# Tuning an antibody Fv against the Stabilin-1 Link domain

This antibody covers a loop-rich face of the mouse Stabilin-1 Link domain, where exposed backbone and charged side chains mix with aromatic and aliphatic ones. Nothing here has been assayed: all structures and effects on binding are model predictions.

Target sequence: GVFHIQATSGPYGLTFSEAKEACEGQGAVLASLPQLSAAQQLGFHVCFVGWLANGSAAHPVVTPAADCGNNRVGVVSLGVRKNLSELWDAYCYR

Starting Fv: VH: QITLKESGPTLVKPTQTLTLTCTVSGFSLTEYFVNWIRQPPGKALEWLGVIFGGGNTHYNAAFMSRLTITKDNSKNQVVLTMNNMDPVDTATYYCARPVRSERGNGFLYWGQGTLVTVSS VL: DIQMTQSPSSLSASVGDRVTITCKASQDISEFLAWYQQKPGKAPKLLIYDASTRATGVPDRFSGSGYGTDFTFTISSLQPEDIATYFCQQYFGRVYTFGQGTKLEIK

Modelled complex:
């Protein structure tokens, strides 16, 4: 299934390539948007933004709040990033 | 209602250790990041470091040899400790929190700041 | 560290004027830039974050734009209460940095 990981230094510490490597180090790959969406529909809820396989940054929201998802429900996405050196967490799939 | 307030000594002698406490209200320290920022008189703001909800810290490299940030979640307190103070460290010290627990926000919530003077 | 170069360092303008301040980042920082207003003796007040999003309660005469390295802050019609120093700040990197400030005066 889908799971959330962070850099060893704490939240928001992984570039896209580091996120890919971090998932691989856990025996997984970066999650796809459909995989994260399916997990969200099953109750997966995380307020930290993380990388997905297509180079987008997003997070799954089940319980909306102003300070988590800006009152939105579902996979809240910042879209595909132009700069892959941005620092986020990661969503992995295995 | 979200508030942050800095407290601690306003006068410190050179070589002494500064300890400042940020007391927070209206949010949980387990969920939100608290940052320390300082401003020397008439100069730009300098980010010192952050303590994350899980307790990890990240420091500005210029200060990390003498800077420690800790917290007590049950007391709603974040503590800045800075060793070996020097007159150039004279500044107003602020604690601040981002808009959201999500990354990429500016600091919406600031304490009022406390001026720390380092002189003999 | 990512350097933020702010321009101009000071300016003087009349009530009703359009005021423009720029920040240039030493590397691409995406949209991860904030603008602050600071009055003497007070903590900074967040006006704009993510380059162009106004913080809650900020009047619409304040706006921001930019992406990457070049960012612009605008006051569309200067008011007397806008006398302050204005700072940009990046939060792209692991160490956050601020511009040196622009002191705005009413002439």
């Amino acid at each position: 299934g889908v799971f959330h990981i962070q850099a060893t230094s704490g939240p928001y510490g992984l570039t896209f390539s580091e996120a890919k490597e971090a998932c691989e180090g856990q025996g997984a790959v970066l999650a796809s948007l459909p995989q994260l969406s399916a997990a969200q529909q099953l109750g997966f809820h995380v307020c930290f933004v993380g990388w997905l396989a297509n180079g987008s940054a997003a997070h799954p929201v089940v319980t909306p709040a102003a300070d988590c998802g800006n009152n939105r429900v579902g996979v809240v996405s910042l879209g595909v990033r132009k700069n892959l050196s941005e620092l986020w967490d990661a969503y992995c799939y295995r | 209602q979200i508030t942050l307030k800095e407290s601690g000594p306003t006068l410190v002698k050179p070589t002494q250790t500064l300890t400042l406490t940020c007391t927070v209200s209206g949010f949980s320290l387990t969920e939100y990041f608290v940052n320390w920022i300082r401003q020397p008189p008439g100069k730009a703001l300098e980010w010192l470091g952050v303590i994350f909800g899980g307790g990890n810290t990240h420091y500005n490299a210029a200060f990390m040899s003498r800077l420690t940030i800790t917290k007590d979640n049950s007391k709603n307190q974040v503590v800045l400790t800075m060793n070996n103070m020097d007159p150039v460290d004279t500044a107003t010290y602020y604690c601040a929190r981002p808009v959201r627990s999500e990354r990429g926000n500016g600091f919406l919530y600031w304490g009022q700041g406390t001026l720390v003077t380092v002189s003999s | 560290d990512i350097q933020m170069t702010q321009s101009p360092s000071s300016l003087s303008a009349s009530v009703g004027d359009r005021v423009t301040i720029t920040c240039k980042a030493s590397q691409d920082i995406s949209e991860f830039l904030a603008w602050y207003q600071q009055k003497p003796g007070k903590a900074p007040k967040l006006l704009i974050y993510d380059a162009s999003t106004r913080a809650t309660g900020v009047p619409d005469r304040f706006s921001g734009s930019g992406y990457g390295t070049d960012f612009t802050f605008t006051i569309s019609s200067l008011q007397p209460e806008d006398i302050a120093t204005y700072f940009c700040q990046q939060y792209f990197g692991r160490v956050y940095t601020f511009g040196q400030g622009t002191k705005l005066e009413i002439k």

Binder residues carry HC (heavy chain) or LC (light chain), and unprefixed residues belong to the target. Numbering is sequential along each chain. The starting Fv is the first working design.

## 1. HC R103K + LC S30D + LC F92L

HC R103 lies against Y12 and W88 and hydrogen-bonds to the L87 backbone. LC S30 hydrogen-bonds to E86, while LC F92 covers N83, S85 and E86.

The variant ranks far lower. The pose shifts, the lysine loses the arginine's hydrogen bonds, the aspartate pairs with R81, and the leucine touches E86 and W88. Placing an acid near E86 may contribute, but no mutation is isolated.

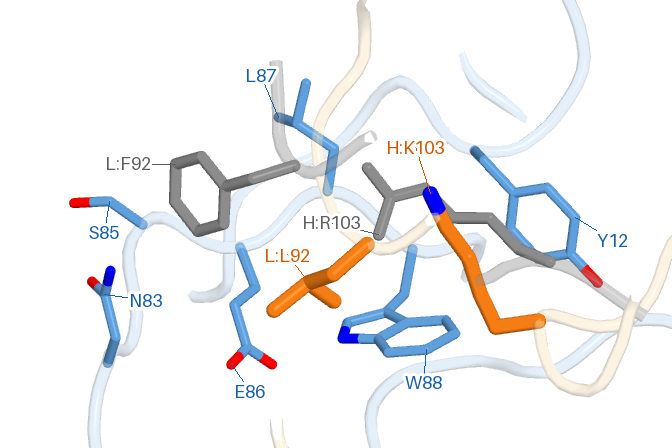
HC R103K + LC F92L near Y12, E86 and W88, with old side chains gray, new ones orange and target residues blue. Dashes in these pictures mark polar contacts in a single prediction; a bond that most other predictions lack is treated as absent in the text.

## 2. HC R103I + LC F32R

Both original residues touch W88, and LC F32 also meets E86.

The modelled interface deteriorates. Isoleucine contacts V49 and W88 but loses the L87 bond, and the new arginine forms no salt bridge with E86. Poorer packing around W88 is a plausible cause.

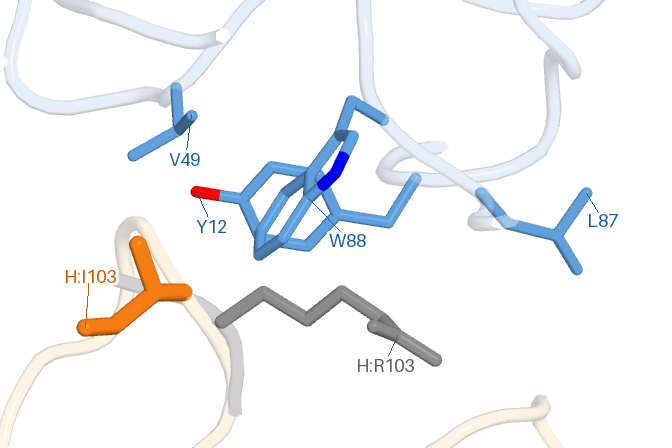
HC R103I beside Y12, V49, L87 and W88.

## 3. HC R100G + HC S101P

HC R100 rests on D67 and N70, and HC S101 hydrogen-bonds to the D67 backbone.

This pair ranks slightly higher and becomes the working design. Glycine only grazes D67, but proline sits against it and makes a backbone hydrogen bond to Y12. A more constrained loop may offset the missing arginine.

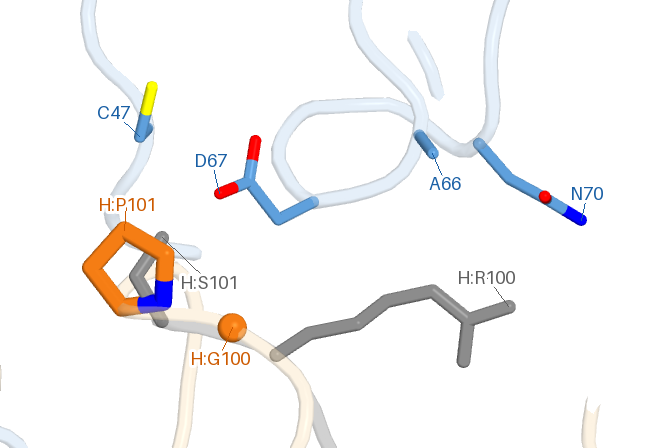
HC R100G + HC S101P with C47, A66, D67 and N70.

## 4. HC F52W + HC G100R + HC P101R

HC F52 sits on P11, HC G100 skims D67, and HC P101 contacts D67 and Y12.

The modelled interface improves, so all three carry forward. Tryptophan stays on P11, and HC R100 regains D67 and N70. HC R101 touches C47 and holds D67 through a salt bridge and a backbone hydrogen bond. That charge pairing is a likely contributor, though its share cannot be separated.

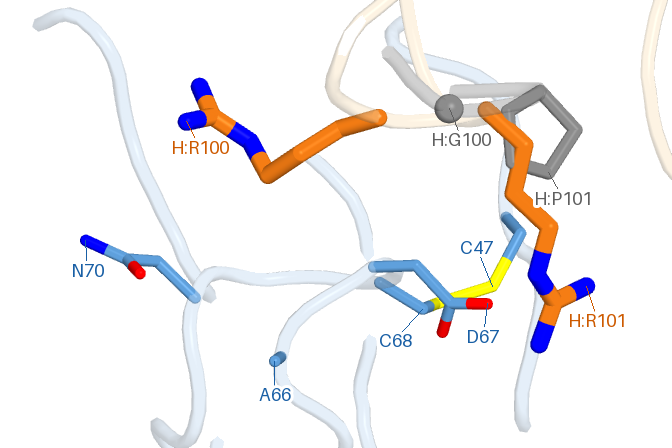
HC G100R + HC P101R around C47, D67 and N70.

## 5. HC W52T + HC E102W + LC F92T

HC W52 covers P11, and LC F92 spans N83, S85 and E86. HC E102 fits among C47, V49 and H59, hydrogen-bonding to Y12 and the V49 and G69 backbones.

The result ranks lower. HC T52 keeps P11, but LC T92 has no stable contact. HC W102 lies on C47 and F48, giving up V49, H59 and G69, which suggests it is too bulky for the glutamate's niche.

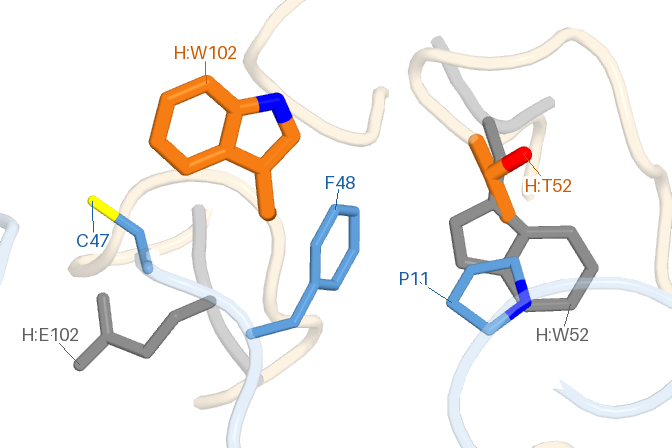
HC W52T + HC E102W near P11, C47 and F48, with the old binder overlaid on the new pose.

## 6. HC R103V + LC D28L

HC R103 now reaches V49, L78 and W88, with its backbone bonded to Y12. LC D28 only brushes N83.

Here the modelled interface deteriorates. Valine retains just V49, and the leucine remains peripheral, so lost reach at HC 103 seems the likelier cause.

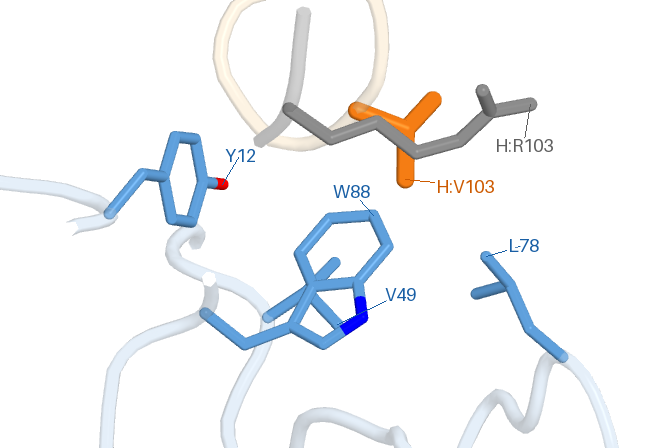
HC R103V with Y12, V49, L78 and W88.

## 7. HC W52Y + LC R94L

HC W52 contacts P11. LC R94 hydrogen-bonds to S9 and the P11 backbone, and lies along Y12, G13 and L87.

The ranking is essentially unchanged, and the working design stays. Leucine keeps only L87, while tyrosine covers G10 and P11. HC F33 settles onto P11, Y12 and F48, perhaps compensating for the lost bonds.

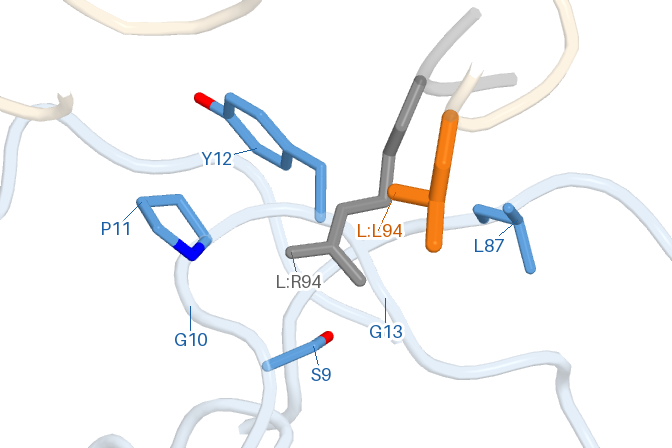
LC R94L beside the S9–G13 loop and L87.

## 8. HC N56Y + HC R103M

HC N56 touches only G10, while HC R103 stretches across V49, L78 and W88.

This variant ranks about level and is not kept. Tyrosine spreads over S9, G10 and P11, and methionine preserves L78 and W88, but HC R101 loses its D67 salt bridge. The gains and losses may cancel.

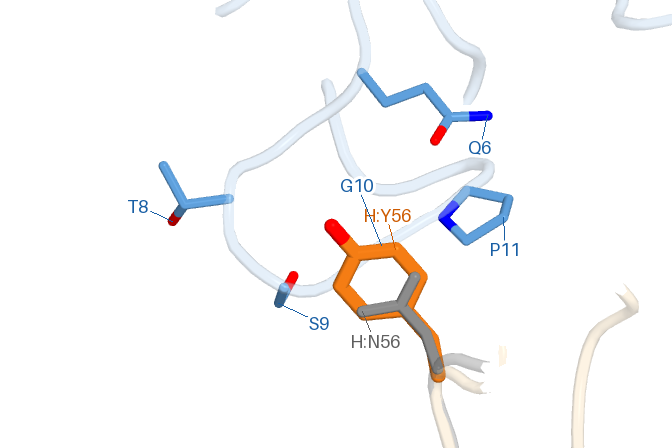
HC N56Y against S9, G10 and P11.

## 9. HC R101K + HC E102S

HC R101 pairs with D67, and HC E102 engages Y12, C47, V49, H59 and G69.

Together these mutations rank lower. Lysine touches only C47, and serine only Y12. Positive charge alone apparently does not secure D67, at least when the neighbouring glutamate is also gone.

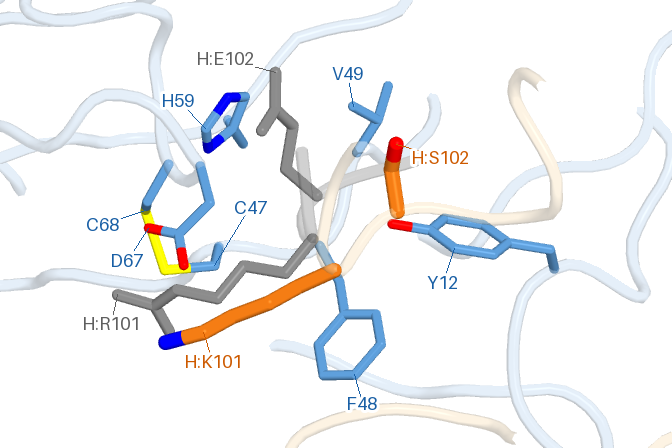
HC R101K + HC E102S among Y12, C47, H59 and D67.

## 10. HC R100G + LC G93N

HC R100 leans on D67 and N70, whereas LC G93 hardly reaches L87.

The modelled interface holds steady, and neither mutation is adopted. Glycine surrenders most of the arginine's contact and asparagine adds little, suggesting that the HC 100 side chain matters only modestly.

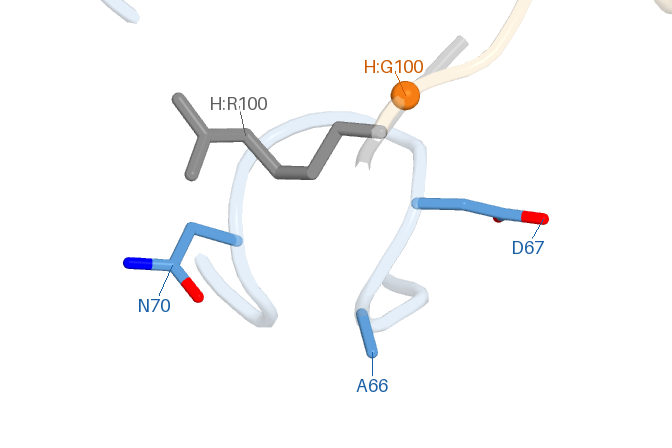
HC R100G next to A66, D67 and N70.

## 11. LC S30H + LC F92S

LC S30 hydrogen-bonds to E86, and LC F92 lies across N83, S85 and E86.

The modelled interface deteriorates sharply. Histidine bonds to R81 and the L78 backbone instead, while serine scarcely reaches E86 and W88. HC R101 also loses packing, so disturbing this light-chain patch may unsettle the wider interface.

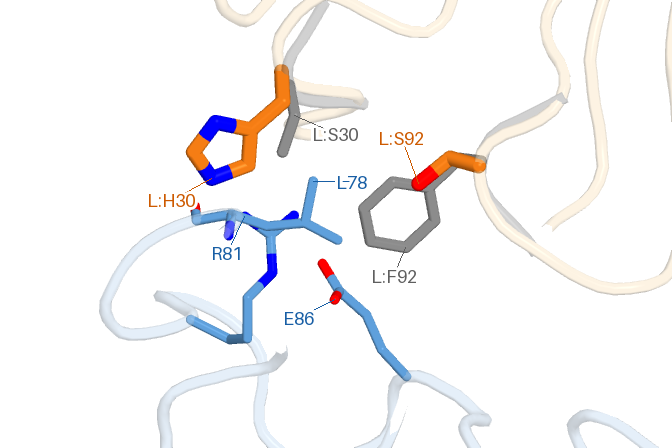
LC S30H + LC F92S near L78, R81 and E86, with the old binder overlaid on the new pose.

## 12. HC N56Q + LC F92Q + LC R94I

HC N56 meets G10, LC F92 covers the loop around S85, and LC R94 bonds to S9 and P11.

The combination ranks much lower. HC Q56 finds backbone hydrogen bonds at T8 and G10, and LC Q92 at S85, while isoleucine touches only L87. The new polar contacts seem a poor exchange for the aromatic packing and arginine bonds.

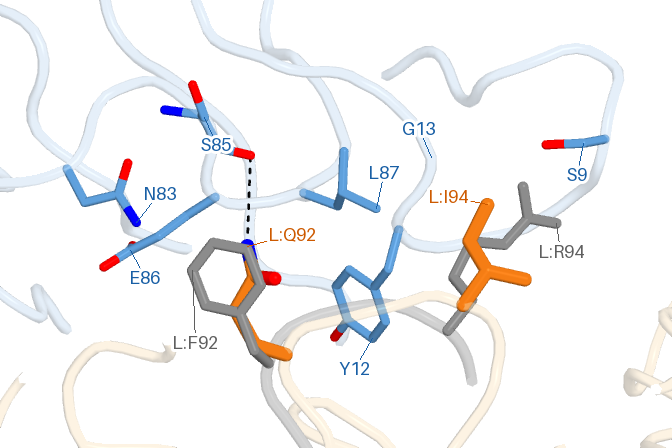
LC F92Q + LC R94I with S9, Y12, S85 and L87.

## 13. HC N56Y + HC G104P

HC N56 contacts G10, and HC G104 has no consistent target partner.

The variant ranks higher and becomes the working design. Tyrosine covers S9, G10 and P11, and proline rests on Y12. HC W52 gains Y12 and F48, while HC H58 bonds to the S9 backbone. Proline may add both packing and rigidity. The same tyrosine gives no net gain in variant 8, but HC R103M confounds that comparison.

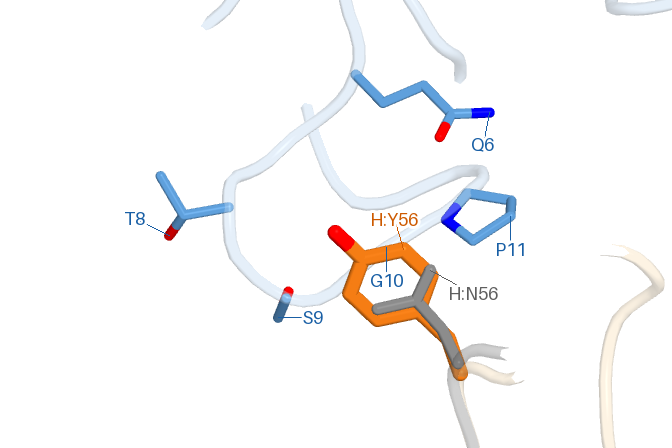
HC N56Y alongside T8, S9, G10 and P11.

## 14. HC R100G + HC E102D + LC G93N

HC R100 covers A66, D67 and N70. HC E102 contacts Y12, C47, H59 and G69, and LC G93 grazes L87.

A slightly lower ranking follows. Aspartate keeps the glutamate's partners, adding C68 and a hydrogen bond to H59, while asparagine stays marginal. Packing lost with glycine may explain the small cost.

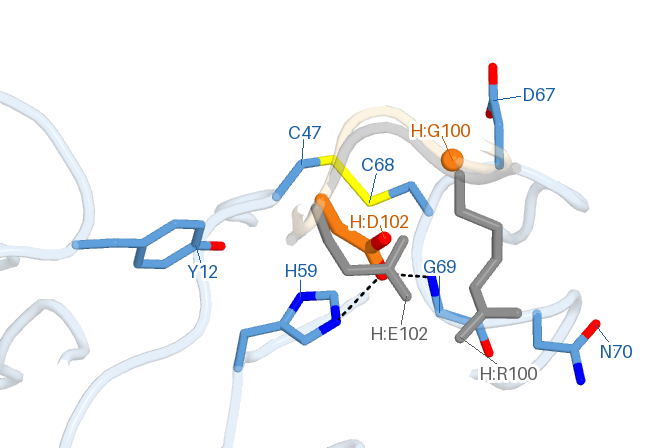
HC R100G + HC E102D near H59, D67, G69 and N70.

## 15. HC R100L + LC F92K + LC R94E

HC R100 lies on A66, D67 and N70, and LC F92 on N83 and E86. LC R94 bonds to S9 and the backbone from G10 to Y12.

The modelled interface deteriorates greatly. Leucine keeps only D67, lysine bonds to S85 and touches E86, and glutamate touches only L87. Glutamate cannot donate hydrogen bonds to backbone carbonyls, which probably compounds the loss of the phenyl ring.

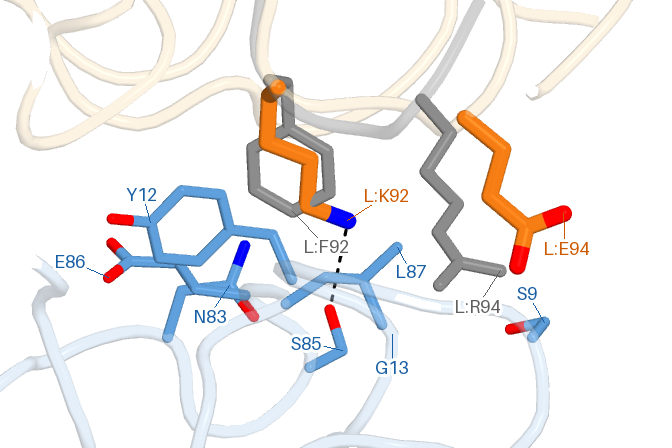
LC F92K + LC R94E around S9, Y12, S85, E86 and L87.

## 16. HC Y56N + HC E102D

HC Y56 spans S9 to P11, and HC E102 sits against C47 and H59.

The ranking barely moves, leaving the working design in place. Asparagine loses P11, while aspartate adds C68 and hydrogen bonds to H59 and the V49 backbone. The shorter acid appears tolerated and may offset the lost ring.

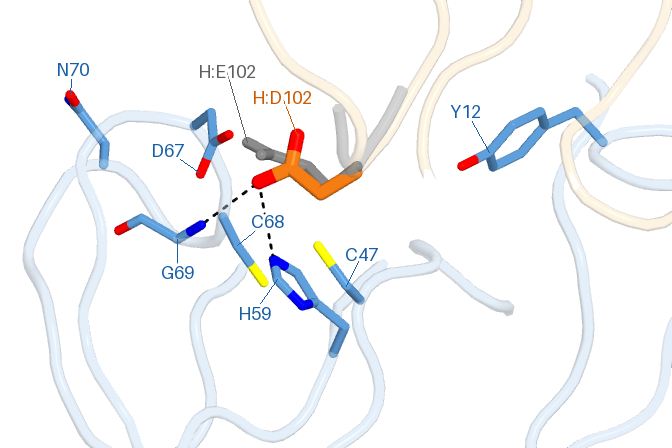
HC E102D with Y12, C47, H59, C68 and G69.

## The best design and what the target favors

Variant 13 is the best overall and ranks far higher than the start, with a confidently predicted interface. It carries HC F52W + HC N56Y + HC S101R + HC G104P.

Final Fv: VH: QITLKESGPTLVKPTQTLTLTCTVSGFSLTEYFVNWIRQPPGKALEWLGVIWGGGYTHYNAAFMSRLTITKDNSKNQVVLTMNNMDPVDTATYYCARPVRRERPNGFLYWGQGTLVTVSS VL: DIQMTQSPSSLSASVGDRVTITCKASQDISEFLAWYQQKPGKAPKLLIYDASTRATGVPDRFSGSGYGTDFTFTISSLQPEDIATYFCQQYFGRVYTFGQGTKLEIK

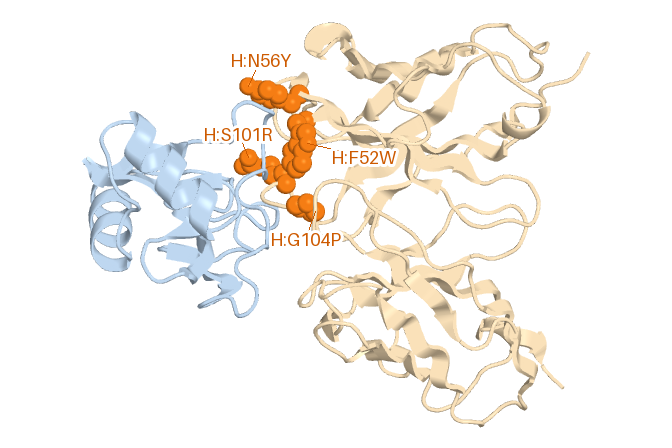
The final complex, with the target pale blue, the binder pale orange and side chains that differ from the start as orange spheres.

Every variant combines mutations, so preferences at single positions are inferences. In CDR-H3, the predictions favor arginine at HC 101 for D67, an acid at HC 102 near H59 and G69, and proline at HC 104 against Y12. HC 103 suits a side chain long enough to reach L78 and W88, such as arginine or possibly methionine. HC 100 is more forgiving.

In CDR-H2, they favor aromatics over the S9–Y12 stretch, although the case for tyrosine at HC 56 is not decisive. On the light chain, they favor serine at LC 30 and phenylalanines at LC 32 and LC 92 around E86. Arginine at LC 94 suits the exposed target backbone, though leucine is tolerated alongside HC W52Y.

The predictions argue against β-branched residues at HC 103, tryptophan or serine at HC 102, and above all replacing LC F92: every variant lacking that ring ranks lower, usually by a large margin.